# Antibody variants against a Flavobacteriaceae monooxygenase

The site on this Flavobacteriaceae antibiotic biosynthesis monooxygenase poses a problem of mixed chemistry: its helices present aromatic and small nonpolar side chains among acids and lysines. An antibody Fv must cover such a surface while compensating any charges it shields from water.

All structures and outcomes here are computed rather than measured, with each change in binding reflecting how a structure prediction model rates the variant's interface.

Target sequence: MNNNQQVMEWAPFTIKEDVSETELLEVSKALQTDFLQNLKGFVRRELLIEADRKYIDVVYWKNMDAARRAMDEAKKSPACFAYFSLMEEADNQQPNQGVFHYQIASSY

Starting Fv: VH: QVQLQQSGPRLVRPSQTLSLTCAISGDSTNSKFLVYSWIRQSPSRGLEWLGRTMYFFYWRNYYAVSVKSRITVNPDTSRNQFTLQLNSVTPEDTALYYCARGEYDPNGDGRLAYWGQGTLVTVSS VL: QSALTQPASVSGSPGQSITISCTGTSSDFGFFNLISWYQQHPDKAPKVLLYDVSERASGVSSRFSGSKSGNTASLTISGLQAEDQADYHCSSLSFSSDDVFGGGTKLTVL

This is the structural model for those sequences.
């Protein structure tokens, strides 16, 4: 029962001043194609605009184990490195400190 | 077997531009994620990273803060080489300059796996 | 102040084990930072020994091993041999900011 619930990952970040939204979206698409799409337990993803240069990556996982494995695999992914390199240094040095995971109690 | 051969001047006058070229041969790797770097070495500073250019979907350049205003690293994939330009040099830029090539691939030898032979550049009048 | 801290020199006798430390800040040892070690003989370019803390490069002896604890990486050379006498450099390679090197350690084999 513990890991049967879907998990939502909430990852806010700020992009560097010299990065455009166009560049972010192109590298975000590469992240989807080359990393997230191929991970076991990936369900869906939305990239949200919060404010100027501020975004929220929202990722749905089958369970918490899938979310944890994705974090371990990110260390070996060129697409993840390219994506995080677009973020302000505070957000790309300790990405696991700014990422939150919530179990989904119900979907309607 | 990958080999890096450097070329460029060994003496540069203050205020001029230092230009070095790194030619790559023997590339047998199938890695899609390559990193091209320039590093220099001096007795006072040891090894000092200057910058890199790397490819994933786009070419992206990253430069050390200490030289960011003066440096350019350019890939030339058609000639299988890459270059360093360092503008407005001073005697503090006197060093042994290395190019390096690496892979960002889980099965590779790391991002600075292959190094050129080094070019000692003196900045003096 | 962007350099990693290494001892300036270490020494050992043939057959002994020695360890070289490499200490930085928390940002030098960030989540995506790749910790690497290089061997450099006189008048030669650096040669990669270890990458990603403990992964040996192709052709590198199992006598070379690496580890990390907190903001300190360590290179251990077991069964010390005369040809191990060289300079050893550590690095923290970042893709989003500056790469940094240690000041280097001269290993003398007595």
């Amino acid at each position: 029962m513990n890991n049967n619930q879907q998990v939502m990952e909430w990852a806010p970040f700020t992009i560097k001043e010299d990065v455009s939204e166009t560049e972010l979206l192109e590298v975000s698409k590469a992240l989807q194609t080359d990393f997230l799409q191929n991970l076991k337990g990936f369900v869906r993803r939305e990239l949200l605009i919060e404010a100027d240069r501020k975004y929220i990556d929202v990722v749905y996982w089958k369970n918490m184990d899938a979310a944890r494995r994705a974090m371990d695999e990110a260390k070996k992914s060129p697409a993840c490195f390219a994506y995080f390199s677009l973020m302000e240094e505070a957000d790309n040095q300790q990405p696991n400190q700014g990422v939150f995971h919530y179990q989904i109690a119900s979907s309607y | 077997q990958v080999q890096l051969q450097q070329s460029g001047p060994r003496l540069v006058r203050p205020s001029q531009t230092l230009s070095l070229t790194c030619a790559i041969s023997g590339d047998s790797t199938n890695s899609k994620f390559l990193v091209y770097s320039w590093i220099r070495q001096s007795p006072s500073r040891g090894l000092e990273w200057l910058g890199r250019t790397m490819y994933f979907f786009y070419w992206r350049n990253y430069y050390a803060v200490s030289v960011k205003s003066r440096i350019t690293v350019n890939p030339d994939t058609s000639r299988n080489q890459f270059t360093l330009q360092l503008n407005s040099v001073t005697p503090e830029d006197t060093a042994l300059y290395y190019c390096a090539r690496g892979e960002y691939d889980p099965n590779g030898d790391g991002r600075l796996a292959y190094w050129g032979q080094g070019t000692l550049v003196t900045v003096s009048s | 102040q962007s350099a990693l801290t290494q001892p300036a020199s270490v020494s050992g006798s043939p057959g002994q084990s020695i360890t070289i430390s490499c200490t930085g800040t928390s940002s030098d040892f960030g989540f995506f930072n790749l910790i690497s070690w290089y061997q450099q003989h006189p008048d030669k370019a650096p040669k990669v020994l270890l990458y990603d803390v403990s992964e040996r490069a192709s052709g590198v002896s199992s006598r070379f091993s690496g580890s990390k604890s907190g903001n300190t990486a360590s290179l251990t050379i077991s069964g010390l041999q005369a040809e191990d006498q060289a300079d050893y450099h550590c690095s923290s390679l970042s893709f989003s900011s500056d790469d940094v090197f240690g000041g280097g350690t001269k290993l003398t084999v007595l």

Binder residues carry HC (heavy chain) or LC (light chain), and unprefixed residues belong to the target. Numbering is sequential along each chain. The parent sequence is the best design at the time of each trial.

## 1. LC F31S

LC F31S scores far below the parent sequence. In CDR-L1, LC Phe31 rests against Met71, Lys75 and Pro95 and shares a backbone hydrogen bond with Gln93. The variant has no reliable pose, but serine is probably too small and polar to replace that packing.

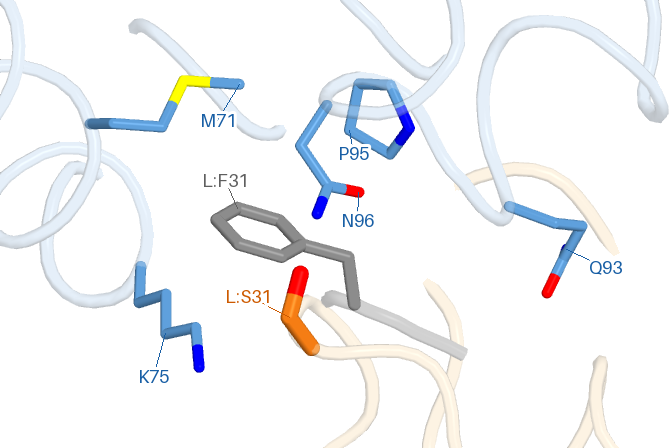
LC F31S overlaid on the parent pose near Met71, Lys75 and Pro95, with the old side chain gray, the new one orange and target residues blue. Here and below, any dashes link polar atoms that lie close in one sampled model; a bond that most other predictions lack is treated as absent in the text.

## 2. LC F31Y

LC F31Y is predicted to destabilize the complex greatly. Tyrosine retains the ring that meets Met71 and Pro95, so the added hydroxyl may be costly to fit or bury. Its own contacts are uncertain.

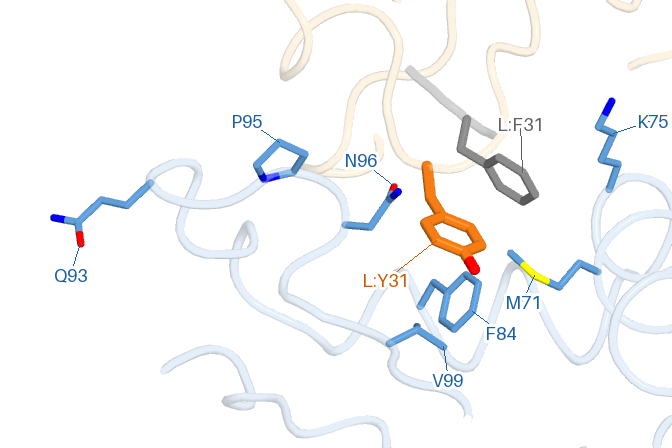
LC F31Y with Met71, Lys75, Phe84 and Pro95.

## 3. LC F31L and LC S96Q

Together, LC F31L and LC S96Q score far below the parent sequence. The first removes the CDR-L1 ring. The second enlarges LC Ser96 in CDR-L3, which touches Ser85 and hydrogen-bonds to Asn92 and, through its backbone, to Lys16. No dependable pose emerges, and the two effects cannot be separated.

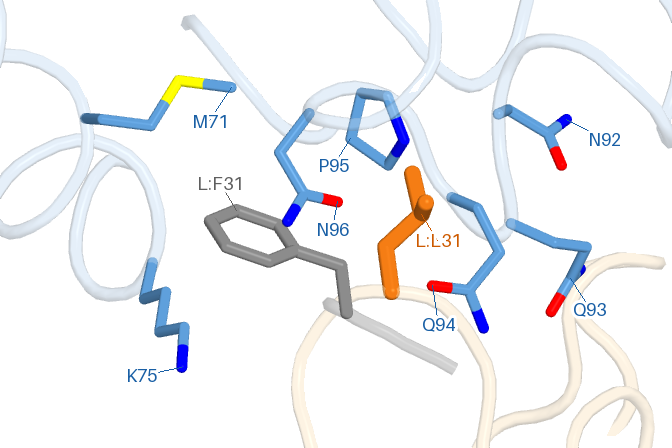
LC F31L overlaid on the parent pose near Met71, Lys75 and Pro95.

## 4. HC F56H and LC S96H

For HC F56H with LC S96H, the prediction is a strongly destabilized complex. HC Phe56 in CDR-H2 covers Pro78, Ala79 and Ala82, a nonpolar patch that may suit polar histidine poorly. The new geometry is unresolved, however, and either edit could be responsible.

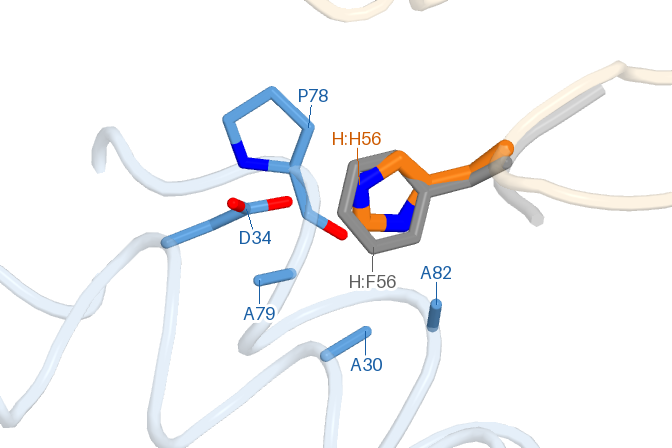
HC F56H overlaid on the parent pose near Pro78, Ala79 and Ala82.

## 5. LC S96L

LC S96L scores below the parent sequence. Leucine cannot be placed with confidence, but it may crowd the space that serine occupies beside Ser85 and Asn92. That reading also fits the paired trials with glutamine and histidine, both larger than serine.

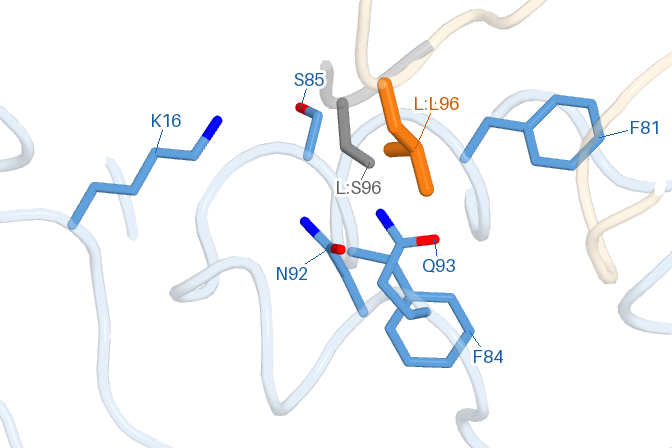
LC S96L with Lys16, Ser85 and Asn92.

## 6. LC F95Y

With LC F95Y, the complex is predicted to be destabilized. LC Phe95 in CDR-L3 lies against Phe81 and Ser85, where an extra hydroxyl might lose water without finding a partner. The variant's pose is too uncertain to confirm this.

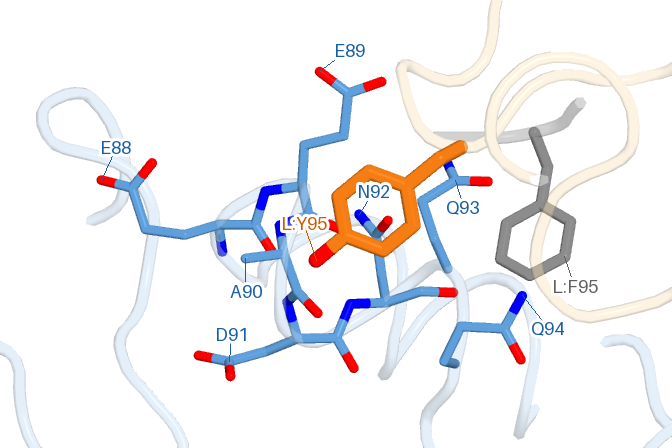
LC F95Y overlaid on the parent pose, with target residues Glu88 through Gln94.

## 7. HC Y104F and LC F31G

The pair HC Y104F and LC F31G scores below the parent sequence. HC Tyr104 in CDR-H3, which meets Pro78 and Phe81, loses only its hydroxyl, whereas LC Phe31 loses its whole side chain. Earlier trials cast suspicion on the glycine, but neither edit is isolated and the new contacts are unclear.

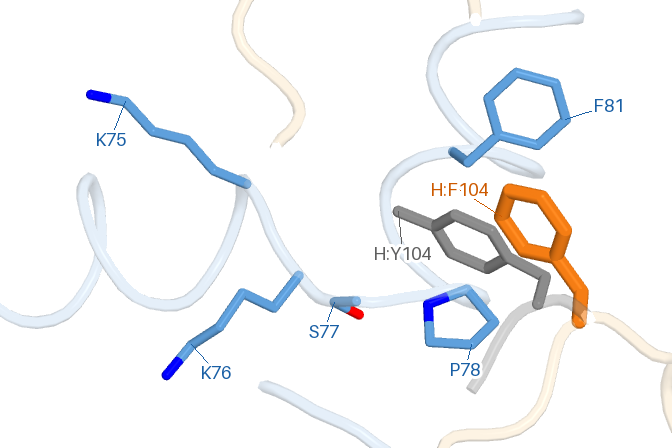
HC Y104F with Lys76, Ser77, Pro78 and Phe81.

## 8. HC R60G

HC R60G is predicted to destabilize the complex severely. HC Arg60 in CDR-H2 forms a salt bridge with Glu23, which glycine cannot make. Losing that charge pair is a plausible cause, although no trustworthy pose is available.

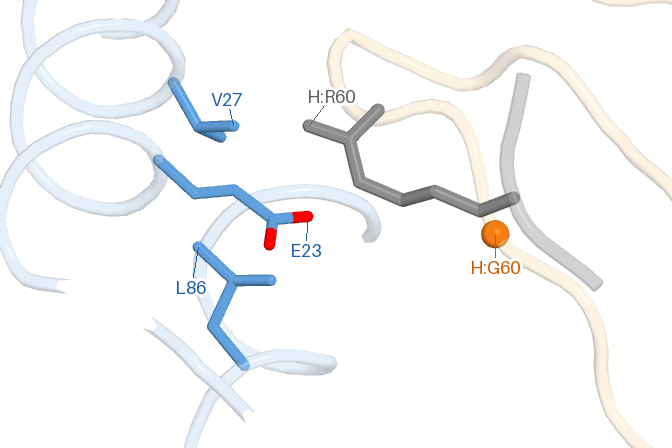
HC R60G overlaid on the parent pose near Glu23, Val27 and Leu86.

## 9. HC G102L

HC G102L scores far above the parent sequence and is carried forward. This CDR-H3 glycine has no consistent target contact, and leucine only grazes Phe81, too little to explain the gain directly. The pose also shifts: HC Phe33 reaches Phe81, LC Ser26 meets Gln93, and LC Ser96 loses its hydrogen bond to Asn92. Leucine may restrict the loop and help reseat the Fv around Phe81.

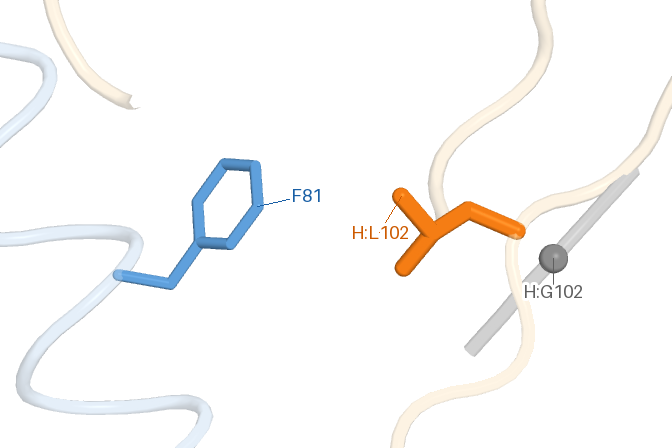
HC G102L beside Phe81, with the earlier binder overlaid on the new pose.

## 10. LC F32V

LC F32V scores about level with the parent sequence and is not kept. LC Phe32 in CDR-L1 contacts Lys75 and Phe84, while valine reaches only Phe84. LC Ser26 also leaves Gln93. New packing elsewhere, including HC Val35 against Phe81 and HC Met54 against Ala82, may offset these losses.

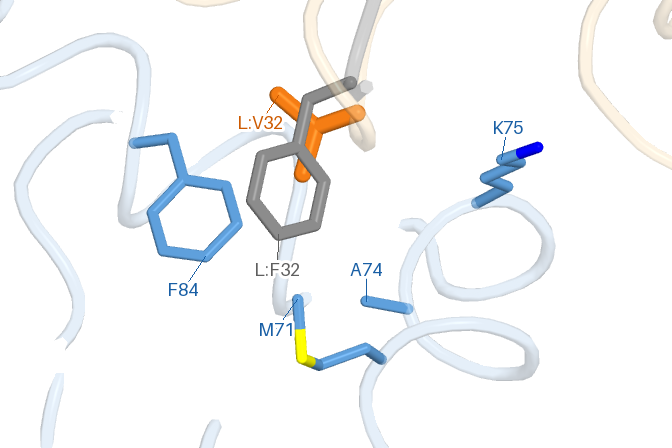
LC F32V with Met71, Lys75 and Phe84.

## 11. HC M54L and HC F56Y

HC M54L and HC F56Y together are predicted to stabilize the complex, and both enter the parent sequence. In CDR-H2, HC Leu54 keeps methionine's contact with Phe81 and adds Ala82. HC Tyr56 preserves the ring's packing against Val27, Ala30, Ala79 and Ala82 and adds a hydrogen bond to Asp34, while HC Tyr62 loses one to Ser85. Tyrosine appears suited to a nonpolar patch bordered by an acid, but the gain can be assigned only to the pair.

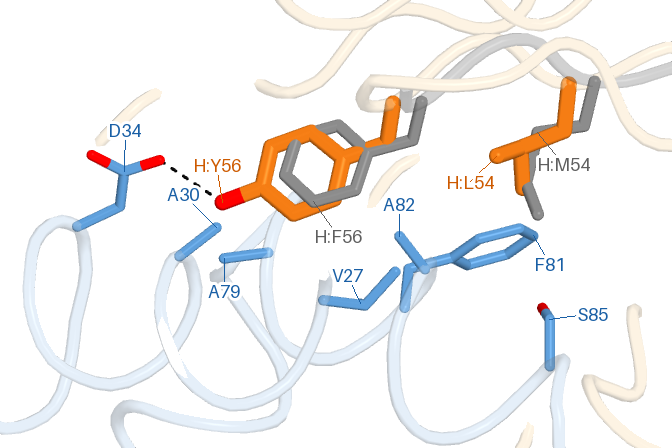
HC F56Y and HC M54L with Ala30, Asp34, Phe81 and Ala82.

## 12. LC S27Q

LC S27Q leaves predicted stability essentially unchanged and is not retained. LC Ser27 in CDR-L1 only brushes Glu89 and Asn92, whereas glutamine lies against Asn92 and forms side-chain and backbone hydrogen bonds with it. These may merely replace bonds to water.

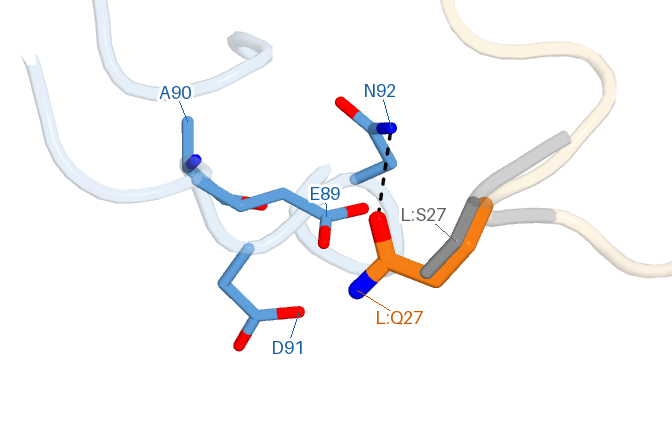
LC S27Q with target residues Glu89 through Asn92.

## 13. HC F57L

With HC F57L, the design scores above the parent sequence and replaces it. HC Phe57 in CDR-H2 contacts only Ala30, while leucine reaches Glu26, Val27 and Ala30. Neighboring HC Tyr56 also gains a hydrogen bond to the Ala30 backbone. A branched side chain probably follows this helix more closely than a flat ring does.

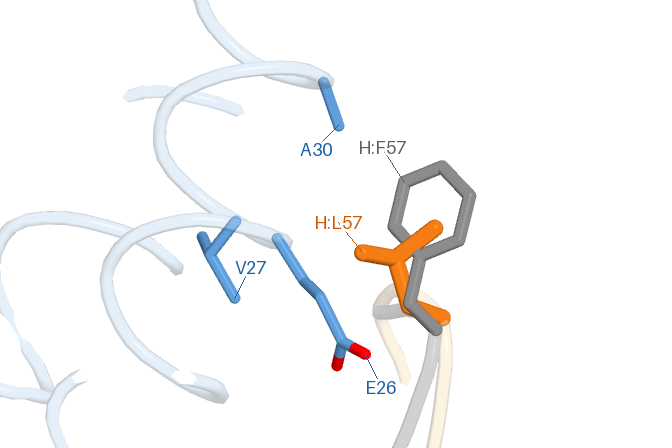
HC F57L with Glu26, Val27 and Ala30.

## 14. LC N33T

LC N33T scores much like the parent sequence, which stands. Both asparagine and threonine only skim Lys75 from CDR-L1. Elsewhere, LC Leu93 and LC Phe95 gain packing while HC Tyr104 and LC Ser96 lose some, changes that may cancel.

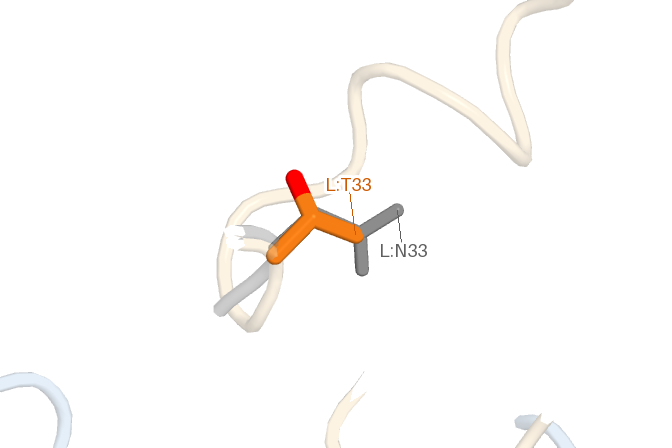
LC N33T, with no target residue close enough to be drawn.

## 15. HC R60Y

HC R60Y is predicted to destabilize the complex and is set aside. In the parent sequence, HC Arg60 forms salt bridges with Asp18 and Glu23 and lies against Glu23 and Leu86. Tyrosine keeps only Leu86. HC Tyr58 gains a hydrogen bond to Glu26, while LC Ser27 loses one to Glu89. As with glycine, the missing positive charge is the likely cause.

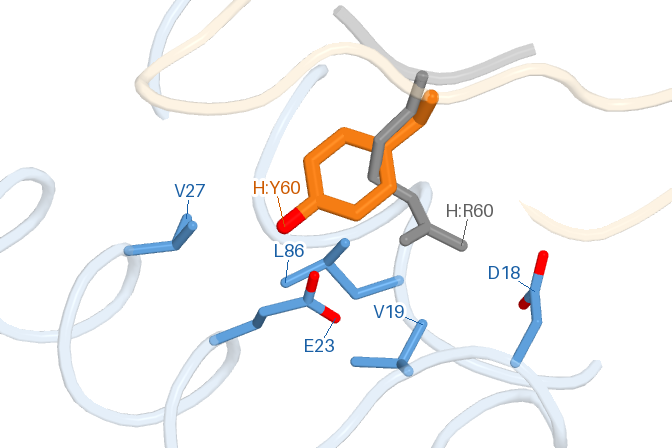
HC R60Y with Asp18, Glu23 and Leu86.

## The final design and what the target wants

The best design comes from trial 13 and carries HC G102L, HC M54L, HC F56Y and HC F57L. It scores far above the starting Fv, and its interface is predicted with confidence.

Final Fv: VH: QVQLQQSGPRLVRPSQTLSLTCAISGDSTNSKFLVYSWIRQSPSRGLEWLGRTLYYLYWRNYYAVSVKSRITVNPDTSRNQFTLQLNSVTPEDTALYYCARLEYDPNGDGRLAYWGQGTLVTVSS VL: QSALTQPASVSGSPGQSITISCTGTSSDFGFFNLISWYQQHPDKAPKVLLYDVSERASGVSSRFSGSKSGNTASLTISGLQAEDQADYHCSSLSFSSDDVFGGGTKLTVL

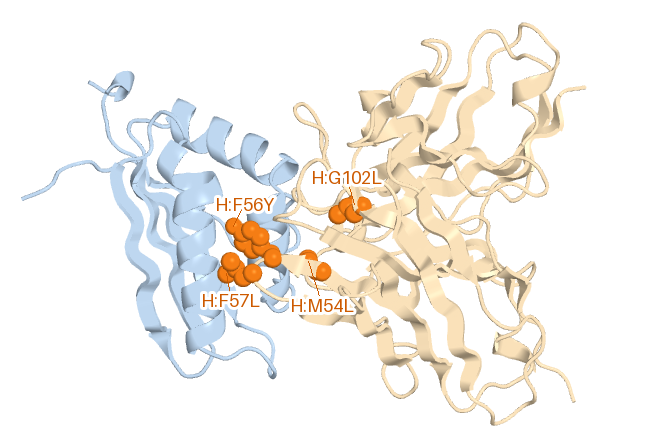
The final complex, with the target pale blue, the binder pale orange and side chains that differ from the start as orange spheres.

The predictions favor a largely nonpolar enclosure around Phe81, including HC Phe33, HC Leu54, HC Leu102, HC Tyr104 and LC Phe95. Leucine is strongly preferred to glycine at HC 102, possibly through its effect on the pose. Along the helix bearing Val27 and Ala30, they favor leucine at HC 57 and a tyrosine at HC 56 that reaches Asp34, the latter tested only alongside HC Leu54.

They also favor arginine at HC 60, facing Asp18 and Glu23, phenylalanine at LC 31, against Met71 and Lys75, and a small serine at LC 96. The changes to avoid are removing that arginine's charge, shrinking LC Phe31, adding a hydroxyl to LC Phe31 or LC Phe95, and enlarging LC Ser96. LC positions 27, 32 and 33 tolerate the replacements tried, without a predicted gain in binding.